# Side-chain replacements in a minibinder against a DUF2750 domain-containing protein

The starting design is a helical, 64-residue minibinder that meets its target, a DUF2750 domain-containing protein, mainly through its second helix and its C-terminal end.

Target: MSTVEIEVANFYREVAQTQTIWSIKDDVGFPAPIGGKGKRAMPFWSSKARAAEEIANVPSFKGFEPVAIAWDVFTQQMLPGMERDGLLAGVNWSSITAVSVDVTPSELKASVEQAVQQ

Starting binder: MDKEQFDKFKKLLMEEYGIKDEEEAERKAKRFYERLVAMLGAEEVKKMSAEELVEKAKEITYNF

Structure prediction before any mutation:
């Protein structure tokens, strides 16, 4: 498997195991930069360490802090708005390893839920 | 950074986000401006109107 495929698989497995998904936030909101397909993507990570590393390496993420989100909070309170507004979810973005995968919030949920059942 | 452009940007951002405190507005406006420069480059940001900067800042930020 490629590094990208490994990190995406790790994302789903680790979120399933911990029932926690990480993002980054400041006092104004969450970053939702525009990707190559013209859609906004909000980044998520499977661990605090991954989120913190990306903050340290990406200038446009300066000033954000990692935030832990309970899985049920994500699925019940964040996912519906993201889908309504056409946002994608970034999966373990890493400038160091070149991970830049974006999926729909529904795809993210389905993949994590599948990993829970394994 | 162009002071006139920045001051207009800050004022518009205060309206957009309901910011009334001048020090908070200055801090947030600088942070957004730096993010836009990091994303788009200084030459592109320099060409944008304050209104365009606010619209881009809104576009790259999300709240629930």
């Amino acid at each position: 498997m490629s590094t990208v495929e490994i990190e995406v698989a790790n994302f789903y497995r680790e979120v399933a195991q911990t029932q926690t998904i990480w993002s980054i936030k400041d006092d104004v909101g969450f970053p939702a930069p525009i990707g190559g397909k013209g859609k906004r993507a909000m980044p998520f990570w499977s661990s605090k360490a991954r989120a913190a590393e990306e903050i340290a390496n990406v200038p446009s993420f300066k000033g954000f802090e990692p935030v832990a989100i309970a899985w049920d909070v994500f699925t019940q309170q964040m996912l519906p708005g993201m889908e309504r507004d056409g946002l994608l979810a970034g999966v373990n973005w890493s400038s160091i390893t070149a991970v830049s995968v974006d999926v729909t919030p529904s795809e993210l949920k389905a993949s994590v839920e599948q990993a829970v059942q394994q | 950074m162009d002071k006139e452009q920045f001051d207009k940007f800050k004022k518009l951002l205060m309206e957009e986000y309901g910011i009334k405190d001048e020090e908070e507005a200055e801090r947030k406006a600088k942070r957004f401006y730096e993010r836009l420069v990091a994303m788009l480059g200084a030459e592109e940001v320099k060409k944008m109107s304050a209104e365009e900067l606010v619209e881009k800042a809104k576009e790259i930020t999300y709240n629930f």

All structures and binding outcomes here are computed predictions, not laboratory measurements.

The binder's second helix lies against the target loop carrying Asp26, Asp27 and Val28. Binder Ile60 and Tyr62 make backbone hydrogen bonds with target Ala32 and Phe30, and the tail ends beside target Met42, Met78 and Met82. Each mutant is built on, and compared with, the current lead, initially this design.

## p.Thr61Met

Binder Thr61, in the tail, rests against target Val28 and Gly29. What is the predicted consequence of p.Thr61Met for binding?

Greatly reduced binding. The mutant cannot be placed reliably on the target. A long methionine may not fit where compact threonine lies close to the target's backbone.

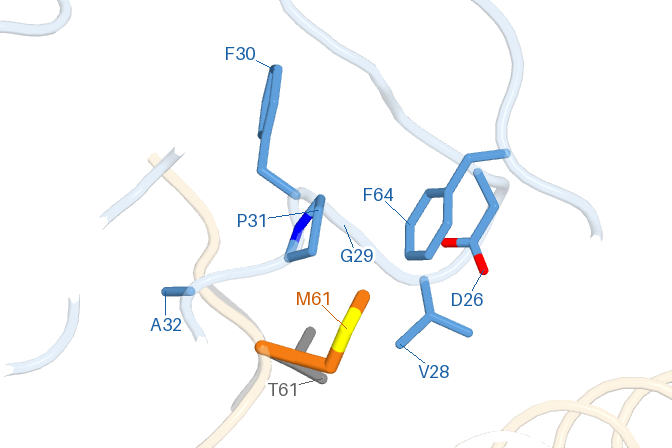
Close-up of p.Thr61Met near target Val28, Gly29 and Phe30, with the old side chain gray, the new one orange and target residues blue. Here and below, any dashes link polar atoms that lie close in one sampled model; the description keeps to bonds found in a majority of the models.

## p.Tyr17Glu

Tyr17, in the binder's first helix, touches target Val28. Hypothetically, would p.Tyr17Glu make binding worse or better?

Better, by prediction, and this mutant becomes the current lead. Glu17 makes no lasting target contact. Binder Lys28 and Arg31 lose their salt bridges to target Asp27, but Arg31 settles against target Asp26 and Val28 and hydrogen-bonds to the Lys62 backbone. Removing the ring may let the arginine seat better.

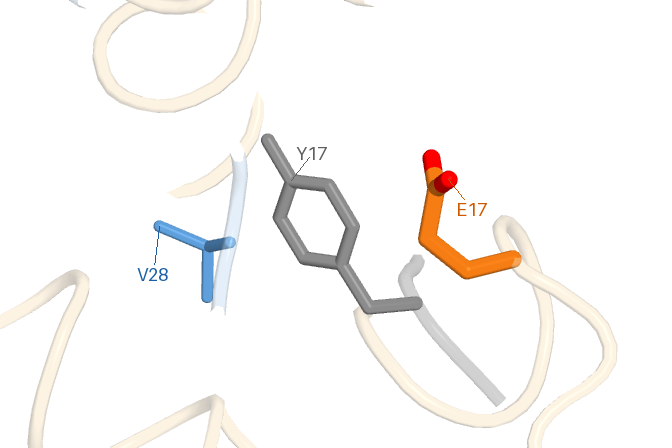
Close-up of p.Tyr17Glu with target Val28.

## p.Tyr62His

Binder Tyr62 pairs its backbone with target Phe30, lies against Met42, Asp85 and Leu87, and hydrogen-bonds to Asp85 and the Gly81 backbone. Would the binder bind better or worse after p.Tyr62His?

Much worse, the prediction says. Histidine keeps the backbone pairing and packing but loses the bonds to Gly81 and Asp85, probably because it cannot reach as far as tyrosine's hydroxyl.

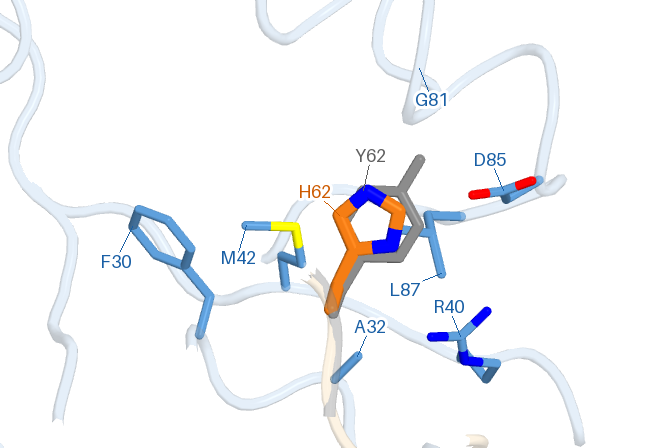
Close-up of p.Tyr62His among target Phe30, Met42, Gly81, Asp85 and Leu87.

## p.Phe64Leu

The binder's terminal Phe64 nestles among target Phe30, Met42, Met78 and Met82. How is p.Phe64Leu expected to affect binding?

Binding falls sharply. Leucine reaches only Met78, and binder Tyr62 gains packing and a hydrogen bond with target Met82 without making up the loss. The hydrophobic pocket seems to need a larger side chain.

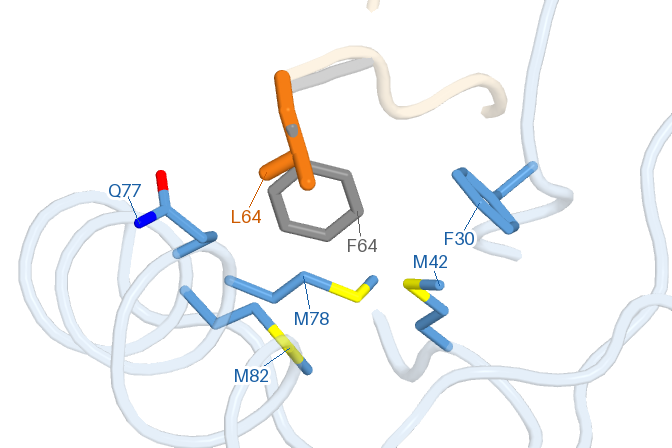
Close-up of p.Phe64Leu with target Phe30, Met42, Met78 and Met82.

## p.Arg31Met

Binder Arg31, in the second helix, forms a salt bridge with target Asp26, hydrogen-bonds to the Lys62 backbone and lies against Asp26, Val28 and Gly63. Would p.Arg31Met weaken or strengthen modelled binding?

It weakens it greatly, leaving no dependable binding pose. Methionine is long but lacks the charged, hydrogen-bonding tip that probably anchors this helix.

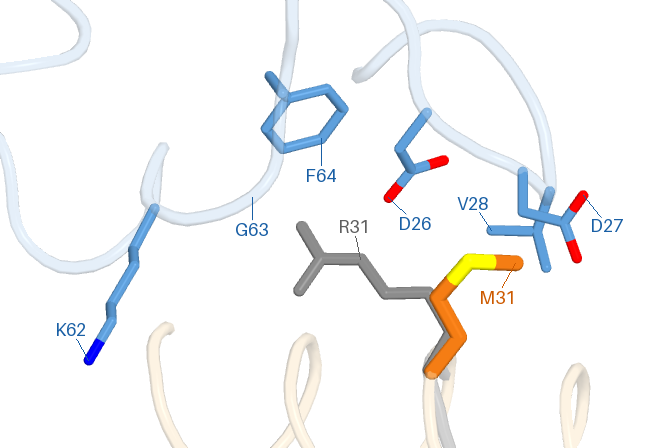
Close-up of p.Arg31Met, laid onto the earlier design's pose, near target Asp26, Val28 and Lys62.

## p.Arg31Glu

This replacement reverses the charge of the binder arginine that pairs with target Asp26. Would the binder fare better or worse after p.Arg31Glu?

Far worse, as computed. Glu31 sits near the like-charged Asp26, and binder Arg35 loses its hydrogen bond to the target's Gly29 backbone. Repulsion probably compounds the loss of the salt bridge.

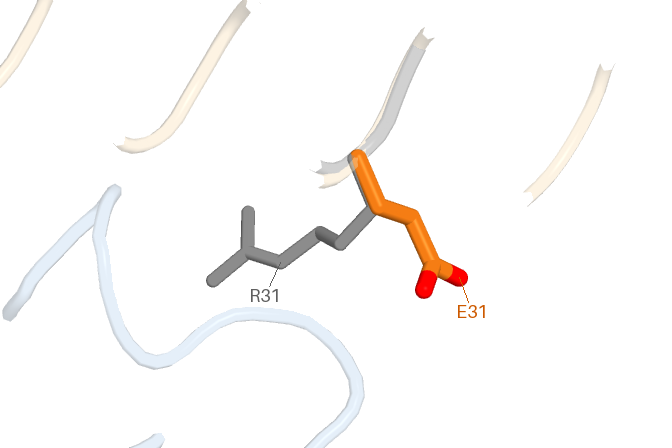
Close-up of p.Arg31Glu, with the old binder laid onto the new pose and no target residue near enough to draw.

## p.Met39Leu

Met39, in the binder's second helix, only grazes target Pro33 and Ser60. What does p.Met39Leu mean for predicted binding?

Enhanced binding, so the current lead now carries p.Tyr17Glu + p.Met39Leu. Leu39 has no consistent target contact, and the contacts do not explain the gain. The less flexible, helix-friendly leucine may steady the binder itself.

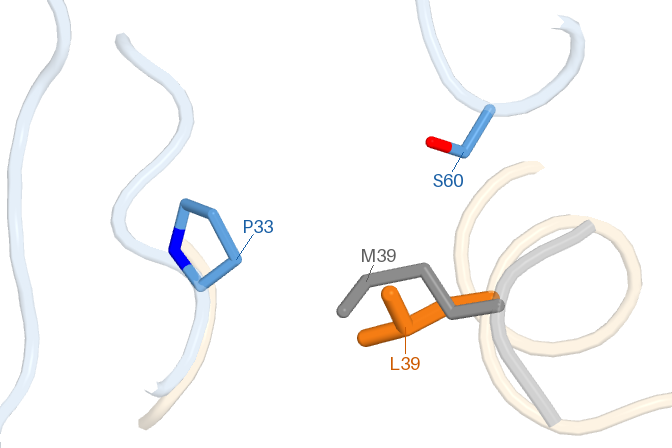
Close-up of p.Met39Leu with target Pro33 and Ser60.

## p.Phe64Leu in the Leu39 background

Binder Phe64 still occupies the pocket of target Phe30, Met42, Met78 and Met82. Hypothetically, would p.Phe64Leu make this lead worse or better?

Much worse, according to the prediction. Leucine again touches only Met78, and binder Tyr62 also slips off target Met42. An underfilled pocket remains the likely cause.

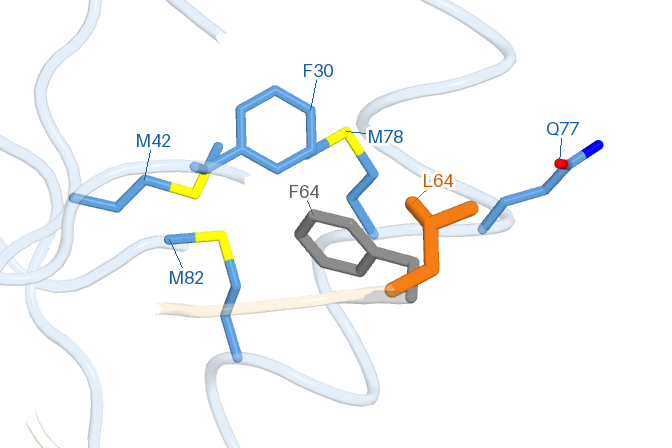
Close-up of p.Phe64Leu in the Leu39 background, with target Phe30, Met42, Met78 and Met82.

## p.Phe64Asn

Here a small amide replaces the binder's ring in that same pocket. Would binding be better or worse after p.Phe64Asn?

It is predicted to be far worse. Asn64 hydrogen-bonds to target Asp85 but abandons the hydrophobic contacts. Binder Leu39 gains target Ser60, while binder Arg31 loses Val28 and Arg35 loses Asp26 and Gly29. A polar bond apparently cannot substitute for a filled pocket.

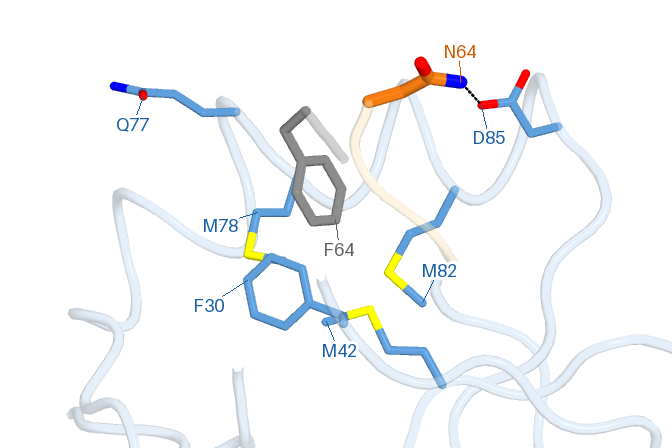
Close-up of p.Phe64Asn with target Phe30, Met42, Met78, Met82 and Asp85.

## p.Glu59Asp

Glu59, in the binder's fourth helix, leans on target Ile34, and its backbone hydrogen-bonds to target Arg40. What is the computed effect of p.Glu59Asp?

Reduced binding. Aspartate keeps the charge and the bond to Arg40 but loses Ile34, suggesting that glutamate's extra methylene supplies useful packing.

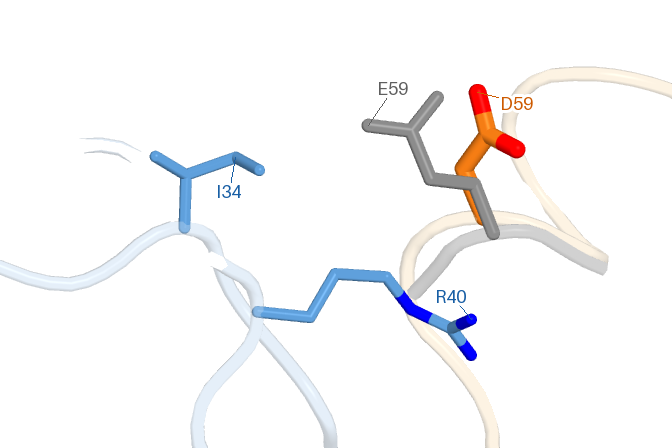
Close-up of p.Glu59Asp with target Ile34 and Arg40.

## p.Ile60Leu

Binder Ile60, at the end of the fourth helix, pairs its backbone with target Ala32. Would p.Ile60Leu hinder or help binding in the model?

It hinders it severely. Leucine keeps the pairing and adds contact with target Pro33 and Ile34, and binder Leu39 reaches target Ser60. However, hydrogen bonds from binder Arg35 to target Gly29 and from binder Thr61 to target Arg40 vanish. The different branching may push the binder out of alignment.

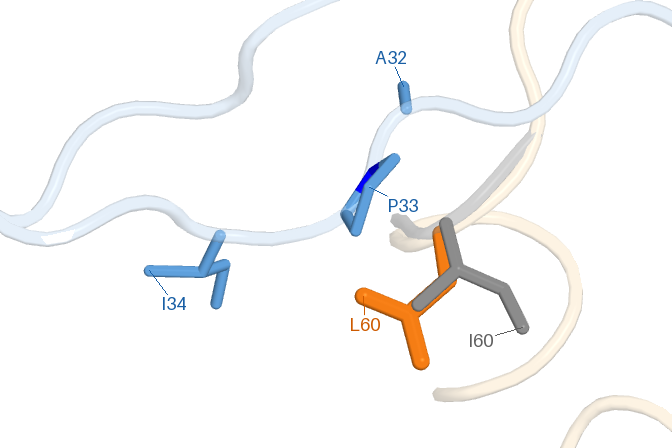
Close-up of p.Ile60Leu with target Ala32, Pro33 and Ile34.

## p.Asn63Tyr

Asn63, in the binder's tail, hydrogen-bonds to the backbone of target Val28. Would the binder bind better or worse after p.Asn63Tyr?

Much worse, it appears: the prediction finds no trustworthy placement. The bulky ring may break that bond and disturb the tail's fit.

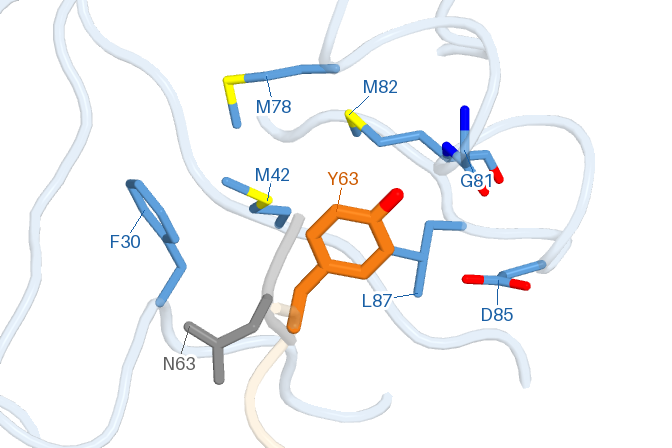
Close-up of p.Asn63Tyr with target Phe30, Met42, Met82 and Asp85.

## p.Arg31Gln

Binder Arg31 engages target Asp26 and the Lys62 backbone, and glutamine offers a neutral, polar alternative. How is binding expected to respond to p.Arg31Gln?

It drops steeply, and the pose becomes uncertain. Hydrogen-bonding ability seems insufficient without arginine's charge and reach.

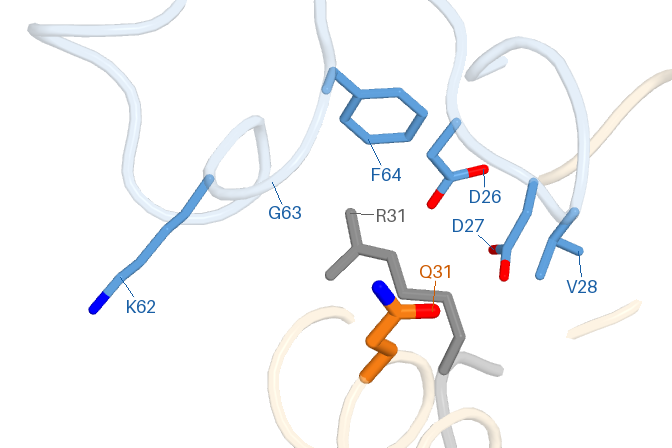
Close-up of p.Arg31Gln near target Asp26, Asp27, Val28 and Lys62.

## p.Arg27Leu

Binder Arg27, in the second helix, forms a salt bridge with target Asp27. Hypothetically, would p.Arg27Leu make binding worse or better?

Far worse, by prediction. Leu27 makes no stable target contact. Binder Lys28 and Arg31 take over target Asp27, and binder Arg35 touches Ser60, but Arg31 gives up its packing against target Asp26 and Val28 and its bond to Lys62. Arg27 may therefore free Arg31 for its more useful position.

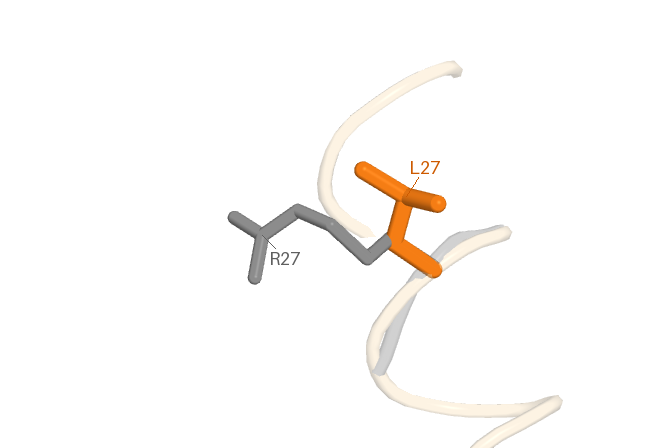
Close-up of p.Arg27Leu, with the old binder laid onto the new pose and no target residue within drawing range.

## p.Arg35Ser

Binder Arg35, also in the second helix, forms a salt bridge with target Asp26, hydrogen-bonds to the Gly29 backbone and rests on the target's Phe64. Would binding improve or decline after p.Arg35Ser?

A large decline is predicted, with no convincing pose. Serine is uncharged and probably too short for any of these partners.

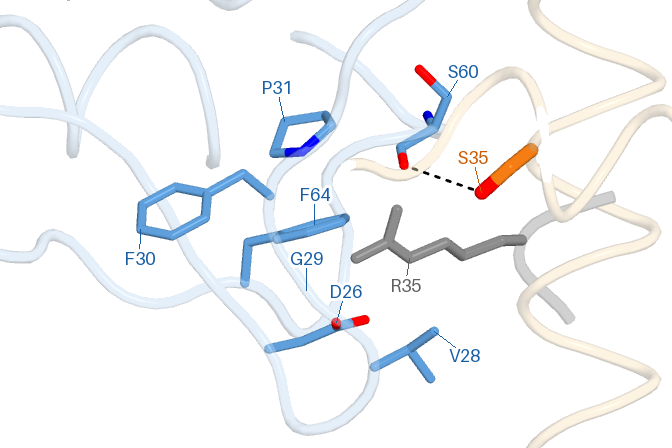
Close-up of p.Arg35Ser near target Asp26, Gly29 and Phe64.

## p.Arg31Leu

Leucine puts a branched hydrocarbon where binder Arg31 meets target Asp26, Val28, Lys62 and Gly63. What is the predicted result of p.Arg31Leu?

Greatly reduced binding. Leu31 merely brushes target Asp27, and binder Arg35 shifts its hydrogen bond from the target's Gly29 backbone to that of Ser60. As with methionine, glutamate and glutamine, the missing long, positive side chain is the likely cause.

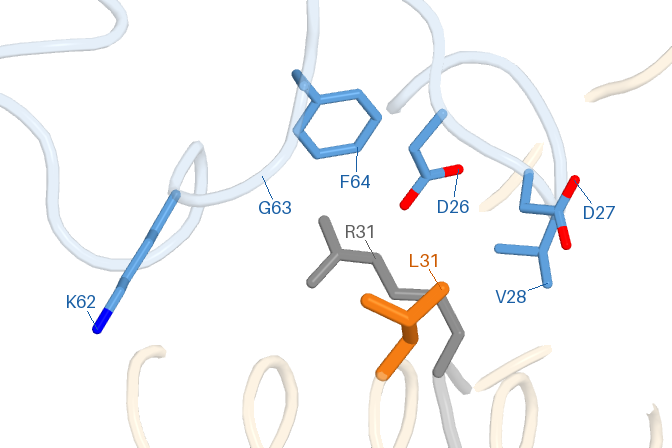
Close-up of p.Arg31Leu near target Asp26, Asp27, Val28 and Lys62.

## p.Arg35Leu

Binder Arg35 combines polar bonds to target Asp26 and Gly29 with packing against target Phe64. Would p.Arg35Leu make modelled binding worse or better?

Worse, though less drastically than serine. Leucine keeps the Phe64 contact, which may soften the loss of the polar bonds. Binder Lys28 also leaves target Val28, and binder Thr61 leaves target Gly29.

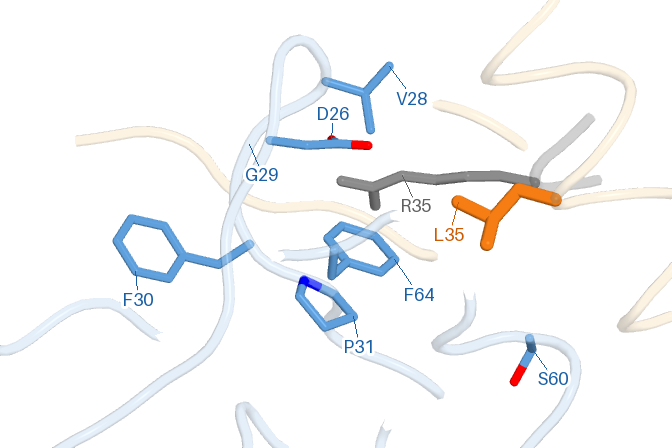
Close-up of p.Arg35Leu near target Asp26, Gly29 and Phe64.

## What the target asks of a binder

The best design is p.Tyr17Glu + p.Met39Leu, with a confidently modelled interface and far better predicted binding than the start.

Final binder: MDKEQFDKFKKLLMEEEGIKDEEEAERKAKRFYERLVALLGAEEVKKMSAEELVEKAKEITYNF

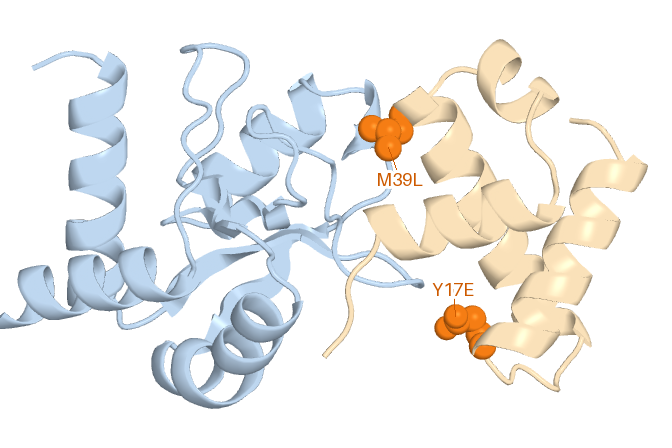
The whole final complex, with the target pale blue, the binder pale orange and the side chains that differ from the start as orange spheres.

The predictions favor arginines at binder positions 27, 31 and 35, facing the target's acidic Asp26 and Asp27. Arg31 and Arg35 also supply packing and hydrogen bonds to the target's backbone, a combination that no tested substitute matches.

At the C-terminal end, they favor glutamate's length at binder position 59, isoleucine's shape at 60, compact threonine at 61 and asparagine's small amide at 63. Binder position 62 prefers a tyrosine reaching target Gly81 and Asp85, and position 64 a phenylalanine filling the pocket of target Phe30, Met42, Met78 and Met82.

The predicted gains come at the margins, from binder Glu17 and Leu39, neither of which holds steady contact with the target. The changes to avoid are removing the arginines' positive charge, shrinking the tail's aromatic residues, and adding bulk or altering branching where the binder runs along the target's backbone.